# A nanobody against an LprI-like domain

A phenylalanine on a loop just past the end of a helix is the most distinctive residue of this site, and the starting nanobody gathers framework and CDR side chains around it. The target is a lysozyme inhibitor LprI-like N-terminal domain-containing protein.

Target sequence: MLKYVFFSLLLIPATATAEKLPPASEPLSDCTAPQTDPNAVHQCLFAMGDQVERDMVRAYLDAQAALAAFDQAFSRKADASASALLQSSQIAFEEYRKYHCAFPERLSLGGTAAINVTLSCRIDLTRSRIEQLQDYATAR

Starting nanobody, 115 residues: QLQLVESGGGLVQAGGSMRLSCAASRNIRYYVMGWHRQAPGKQRELVAKIVRRLTAYADSVKGRFTISRDNTKNTVYLQMNSLKVEDTAVYYCAAWDPDTKEEYWGQGTQVTVSS

Predicted starting complex, target first:
Amino acid sequence: MLKYVFFSLLLIPATATAEKLPPASEPLSDCTAPQTDPNAVHQCLFAMGDQVERDMVRAYLDAQAALAAFDQAFSRKADASASALLQSSQIAFEEYRKYHCAFPERLSLGGTAAINVTLSCRIDLTRSRIEQLQDYATAR
Amino acid sequence: QLQLVESGGGLVQAGGSMRLSCAASRNIRYYVMGWHRQAPGKQRELVAKIVRRLTAYADSVKGRFTISRDNTKNTVYLQMNSLKVEDTAVYYCAAWDPDTKEEYWGQGTQVTVSS
């Protein structure tokens, strides 16, 4: 009875089918569409991951510039609290991403498929973080 | 070059509300915008500032005042609620250029809160 009572929570609209780990489907799907070789898929994801890391660094530096302007403008007493909060939030994001995306290897027998899911997870989280950073840094 | 024009000031009873507007002569998207006030015999003080979604407020107005901006109208607002006699001042709109460090100021609008 309790199992099916908790299974009744699966009747929550659409969200009941959501995966526990973020679906790594977009980056992984994009890399598997042109090829099926697992090593080629891995190289595709690795290259994509390198690019999103560079894009995140750029977005972070732009956000830091905007927050430094905020901290300095109309200054009555120097306090870089907005810039320091961004720095702390970036450190926290990178730690969160590291551990959150490690679950595929911990929950599987390993192998290239688990590594590729981990890479796709990191890319997805990093793309979302870039959007947040861009909200601080630039006019659209 | 940038020109700022405040409006919306006037007389209001304590506990009332008022909204100030600041129209800019050109795009203010990249400026840090702020509201300052100067009560008689006192130094000018920062009330609120905004860049993008980032806001800060003087402690004396937190929870009562809200700064916002509309970039499509090049306008910054100050919503003032639960007004007190101590809020009586000339309110100035200001802009700060992060590249040149220059400040631009409006001519001010009087807000008078009567008891």

Every structure and binding effect described here is predicted by computation rather than measured. Numbering runs sequentially along each chain and follows no antibody scheme.

That phenylalanine is target F74, surrounded by binder V32, H36, L46, K49, A94, W96 and E103. Nearby, target F70 sits on the helix and faces CDR2, while target residues D135 to A139 form an edge of the site. Each round mutates the reference, meaning the best design so far.

## The surface around target F70 and F74

Round 1 combines A56->E in CDR2 with W96->Y in CDR3, and the design ranks worse. In the reference, binder A56 rests against target F70, and W96 covers target A69, Q72, A73 and F74. The variant has no reliable pose, so its contacts are unknown. A charge beside F70 may be costly, but the pair does not separate the two effects.

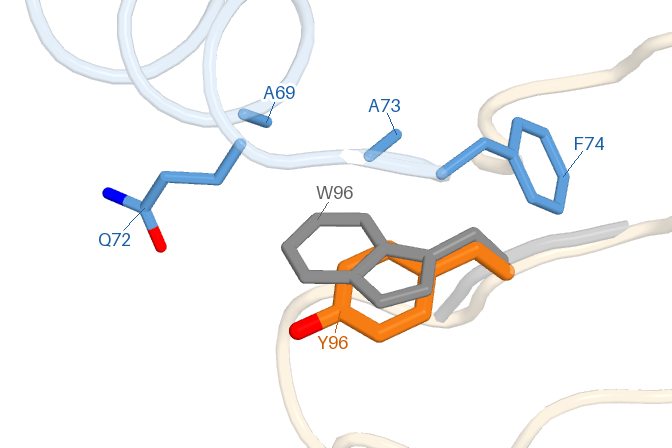
W96->Y overlaid on the reference pose, with the old side chain gray, the new one orange, and target A69, Q72, A73 and F74 blue. The close-ups each come from a single predicted structure, whose polar contacts are dashed; the text goes by what most predictions agree on, which may be fewer bonds.

In round 2, K49->I and V51->D in CDR2 lower predicted affinity. Binder K49 lies against both phenylalanines and hydrogen-bonds to the backbone of target F70 and A73, while V51 touches F70. The variant cannot be placed with confidence. Isoleucine cannot make those side-chain bonds, and aspartate brings charge to a nonpolar contact, so either could be responsible.

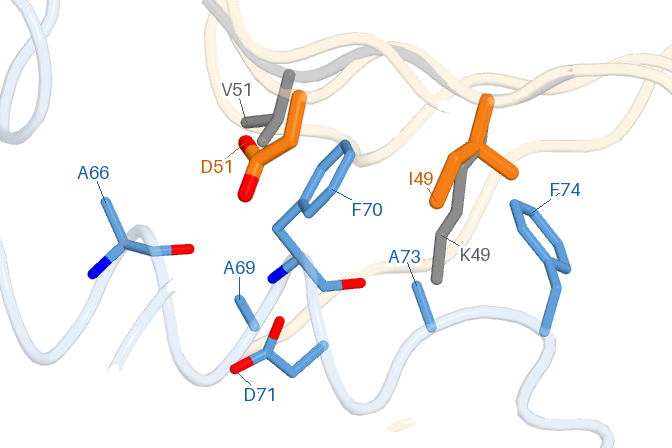
K49->I and V51->D on the reference pose, near target F70, A73 and F74.

Round 3 puts V32->W and G34->Y into CDR1, a pair expected to hurt. Binder V32 fits against target A69, A73 and F74, and G34 only grazes F74. No dependable pose emerges, possibly because large rings crowd this space.

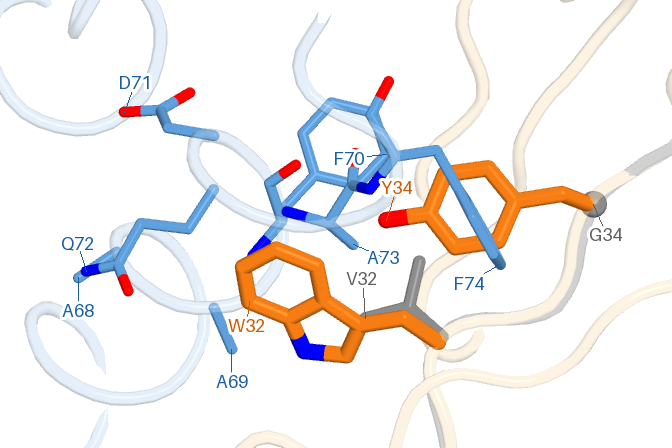
V32->W and G34->Y on the reference pose, beside target A69, A73 and F74.

With T55->W in CDR2 and W96->V in CDR3, round 4 ranks worse. Binder T55 has little contact with target F70, whereas W96 spreads across the end of the helix. The new arrangement is uncertain, but valine may cover too little of that surface, or the added tryptophan may not fit.

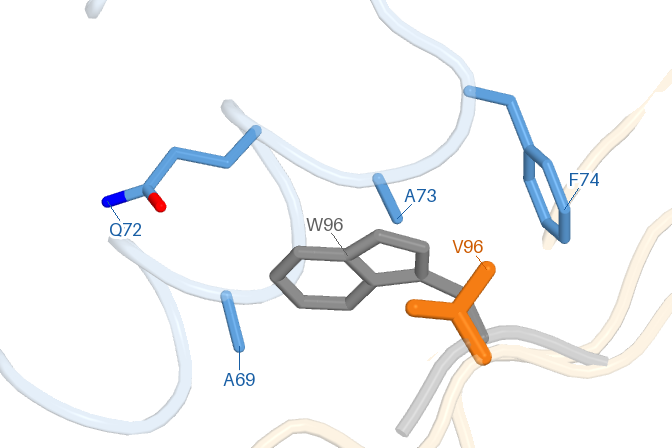
W96->V on the reference pose, facing target A69, Q72, A73 and F74.

Round 5 pairs V32->T with W96->Y, and predicted affinity rises. Binder T32 touches target F70 and A73, where valine touched A69, A73 and F74. Y96 keeps target A73 and F74 but gives up A69 and Q72. Elsewhere, binder Y30 gains contact with target R140, and binder P98 slips away from target A69.

Both mutations enter the reference. W96->Y also appears in round 1 with the opposite result, a reminder that the verdict on a pair need not apply to each member.

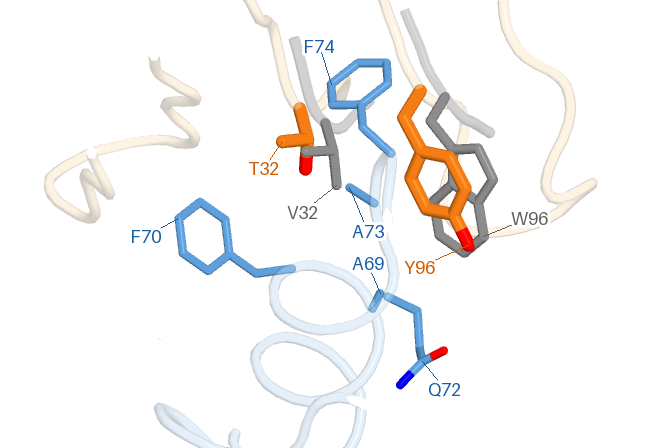
V32->T and W96->Y among target A69, F70, Q72, A73 and F74.

## CDR2 and the helix face

Round 6 tries I50->V and L54->T, and the design is far less likely to bind, by the model. Binder I50 merely brushes target F70, while L54 lies on target L67 and F70. The variant yields no trustworthy pose. Shrinking both side chains may leave too little nonpolar bulk in this part of CDR2.

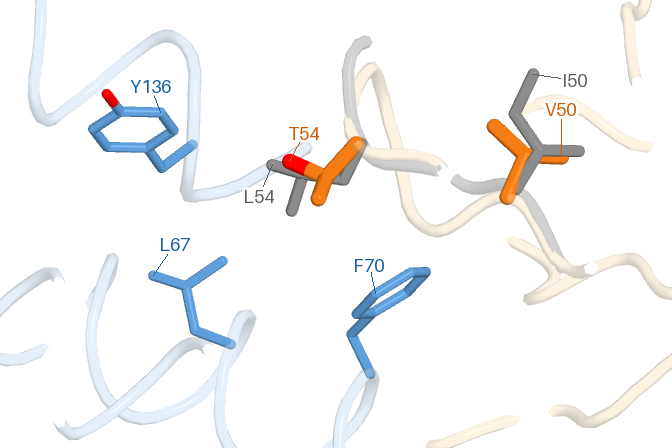
I50->V and L54->T on the reference pose, with target L67, F70 and Y136.

A56->R and the CDR3 mutation P98->M make up round 7, which ranks far worse. Binder A56 meets target F70, and P98 now hardly reaches target A69. Neither replacement can be located reliably. As in round 1, a long, charged residue at 56 may suit F70 poorly, though losing proline could also loosen CDR3.

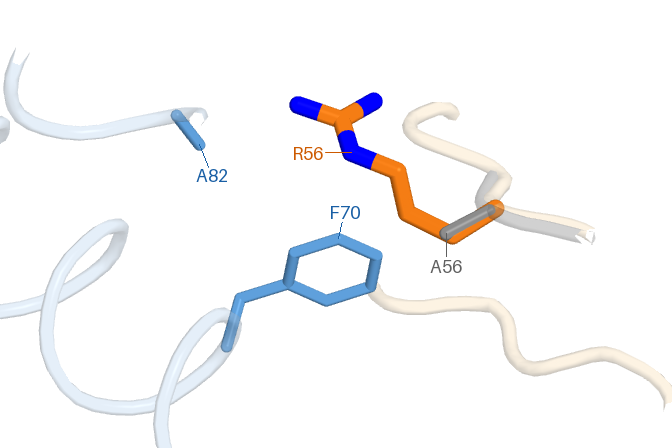
A56->R on the reference pose, near target F70 and A82.

Round 8 combines V51->F with L54->T and is expected to help. The partners stay the same: binder F51 lies against target F70, and T54 against target L67 and F70. One plausible reading is that the new ring packs more fully on F70 and offsets the smaller residue at 54. Both mutations carry forward, so threonine at 54 is acceptable in this setting despite round 6.

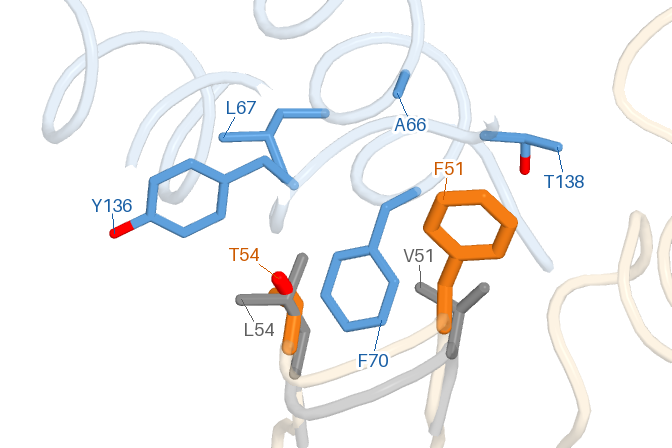
V51->F and L54->T beside target A66, L67, F70 and Y136.

## The C-terminal edge and the helix end

In round 9, Y30->R in CDR1 and R52->H in CDR2 leave predicted affinity about the same. Binder Y30 touches target T138, but R30 finds no lasting partner. R52 hydrogen-bonds to the backbone of target D135 and A137 and leans on A137, whereas H52 keeps the D135 bond and rests on that residue. The lost contacts appear dispensable or compensated, and the reference stands.

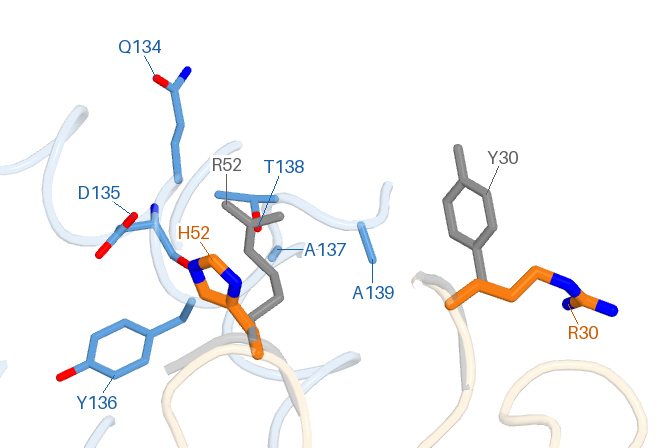
Y30->R and R52->H along target D135, A137 and T138.

Round 10 introduces G34->L and K49->I, and predicted affinity falls steeply. Binder G34 sits at the fringe of target F74, and K49 now hydrogen-bonds to the backbone of target F70, D71 and A73. Lysine suits the end of a helix, where carbonyl oxygens are left exposed. Losing it is a likely cost, but without a credible pose, crowding by L34 is also possible.

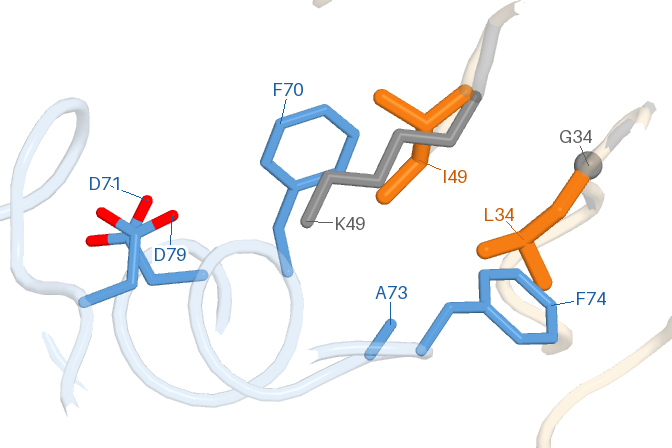
G34->L and K49->I on the reference pose, around target F70, D71, A73 and F74.

Round 11 makes R29->T in CDR1 and R52->L in CDR2, and the design ranks better. Binder L52 trades the arginine's backbone hydrogen bonds for packing along target A137, T138 and A139. Position 29 stays peripheral, skimming target T138 before and A139 after. The contacts point toward leucine as the contributor, although removing positive charge at either position could matter. Both mutations join the reference.

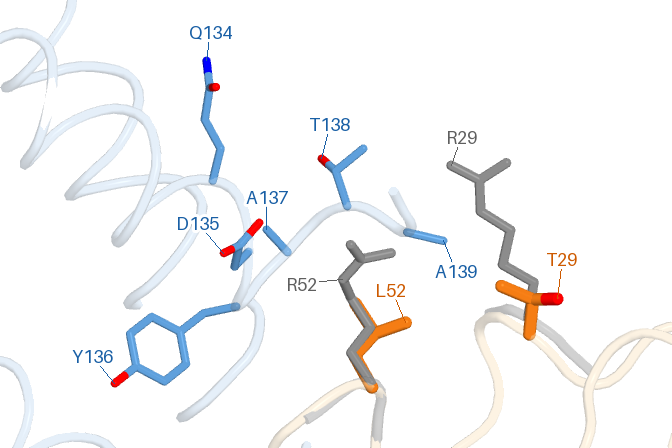
R29->T and R52->L next to target D135, A137, T138 and A139.

## Target D135 and the aromatic patch

R53->Q in CDR2 and Y96->F in CDR3, tried in round 12, are expected to hurt greatly. Binder R53 forms a salt bridge with target D135 and lies along D135 and Y136, while Y96 contacts target A73 and F74. The variant's placement is unresolved. Glutamine lacks the charge for that bridge, a reasonable explanation, but the tyrosine hydroxyl disappears at the same time.

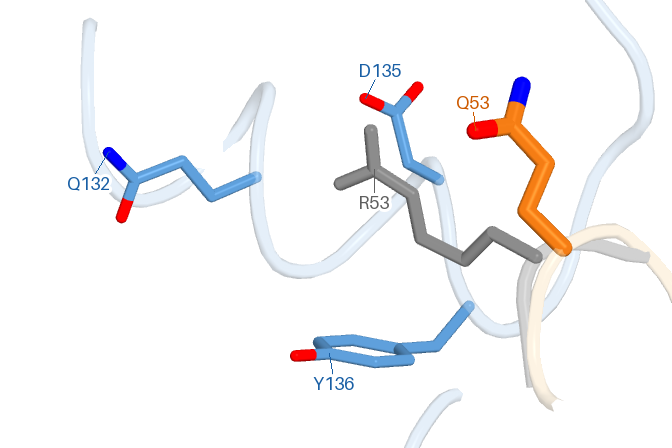
R53->Q on the reference pose, facing target Q132, D135 and Y136.

Round 13 joins F51->L with A94->L in CDR3 and ranks far worse. In the reference, binder F51 meets target F70 and A94 meets target F74. With no firm pose for the variant, we can only infer that leucine may be too bulky at 94, or a poor substitute for the ring at 51.

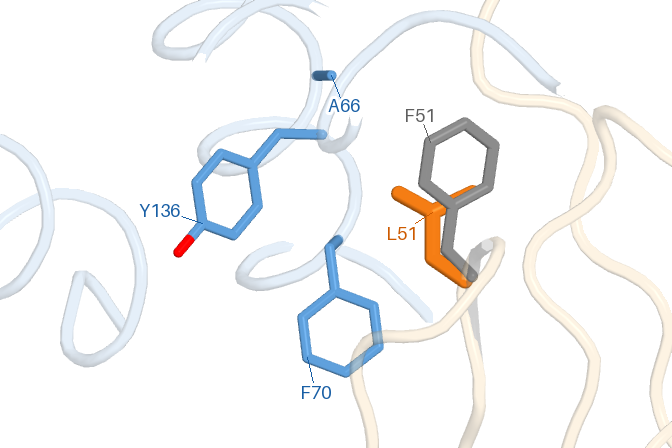
F51->L on the reference pose, near target A66, F70 and Y136.

After K49->V and I50->W in round 14, the nanobody is much less likely to bind, by the model. Valine cannot reproduce the bonds from binder K49 to the target backbone, and tryptophan adds bulk where I50 scarcely meets target F70. The new contacts cannot be assigned. Every replacement of K49 has fared poorly, though always alongside another mutation.

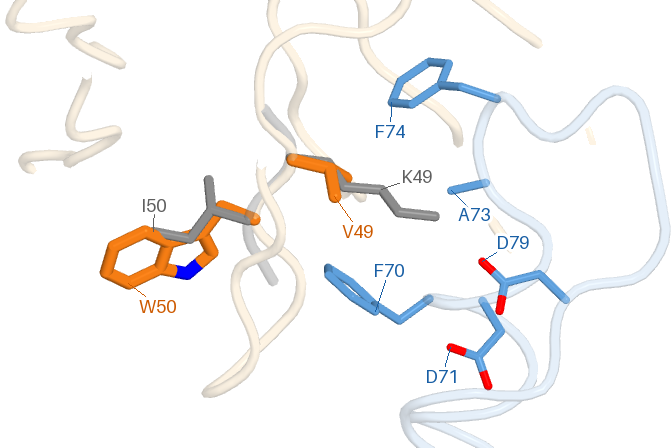
K49->V and I50->W on the reference pose, with target F70, D71, A73 and F74.

Round 15 places Y30->F and T32->F in CDR1, and predicted affinity drops sharply. Binder Y30 now hydrogen-bonds to the backbone of target A139, and T32 nestles against target F70 and A73. No convincing pose results. Removing the hydroxyl at 30 may break that bond, while a ring at 32 may cause the crowding suspected in round 3.

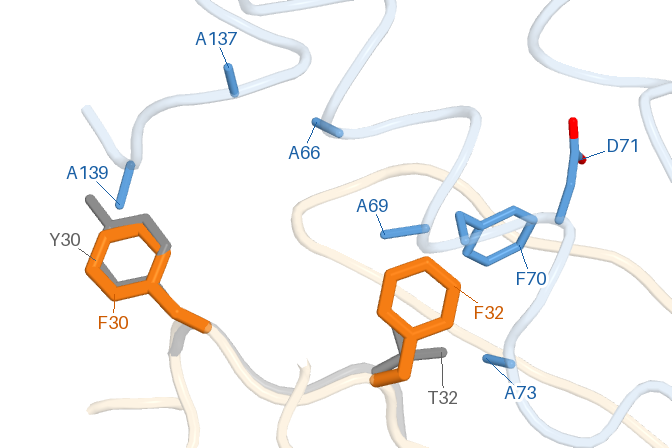
Y30->F and T32->F on the reference pose, near target F70, A73 and A139.

Round 16 tests Y30->N with R53->Y, and the design ranks worse. Binder N30 loses the bond to target A139 and makes no stable contact. Y53 still touches target D135, but the salt bridge and the contact with target Y136 are gone. These losses plausibly explain the result, and the reference is retained.

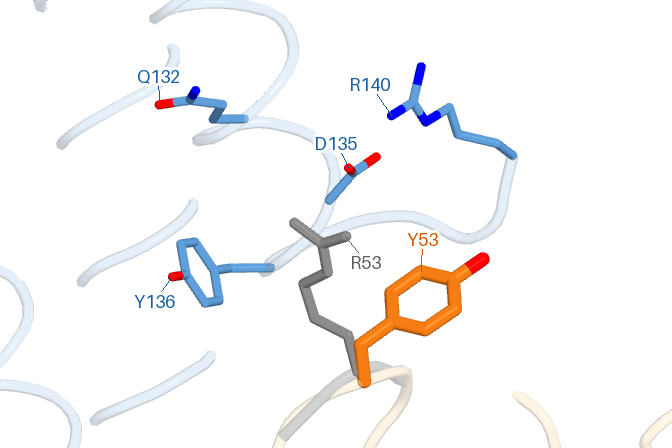
R53->Y beside target Q132, D135, Y136 and R140.

## The whole interface

The best design is the reference from round 11, carrying R29->T, V32->T, V51->F, R52->L, L54->T and W96->Y. It ranks far better than the start, and its interface is predicted with moderate confidence.

Final sequence: QLQLVESGGGLVQAGGSMRLSCAASRNITYYTMGWHRQAPGKQRELVAKIFLRTTAYADSVKGRFTISRDNTKNTVYLQMNSLKVEDTAVYYCAAYDPDTKEEYWGQGTQVTVSS

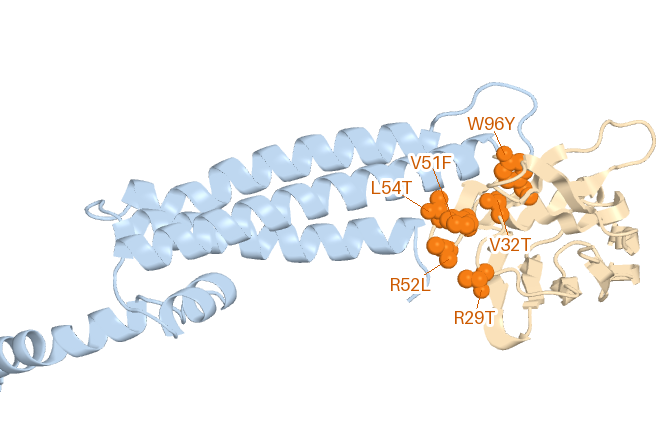
The final complex, with the target pale blue, the binder pale orange and the side chains that differ from the start as orange spheres.

Because mutations come in pairs, preferences at single positions remain inferences. The predictions favor a close, largely nonpolar fit around the target's phenylalanines. Binder T32, F51, T54 and A56 meet target F70, while binder H36, L46, A94, Y96 and E103 surround target F74. Binder K49 spans both rings and bonds to the backbone at the helix end, and framework R44 adds a backbone hydrogen bond to target R76.

The favored side chains are lysine at 49, aromatic rings at 51 and 96, and small residues at 32, 34, 56 and 94. Along the C-terminal edge, the predictions prefer arginine at 53 opposite target D135 and leucine at 52, with tyrosine at 30 a more tentative choice. They argue against bulk at the small positions, charged residues at 51 or 56 beside target F70, and giving up the positive charge at 49 or 53.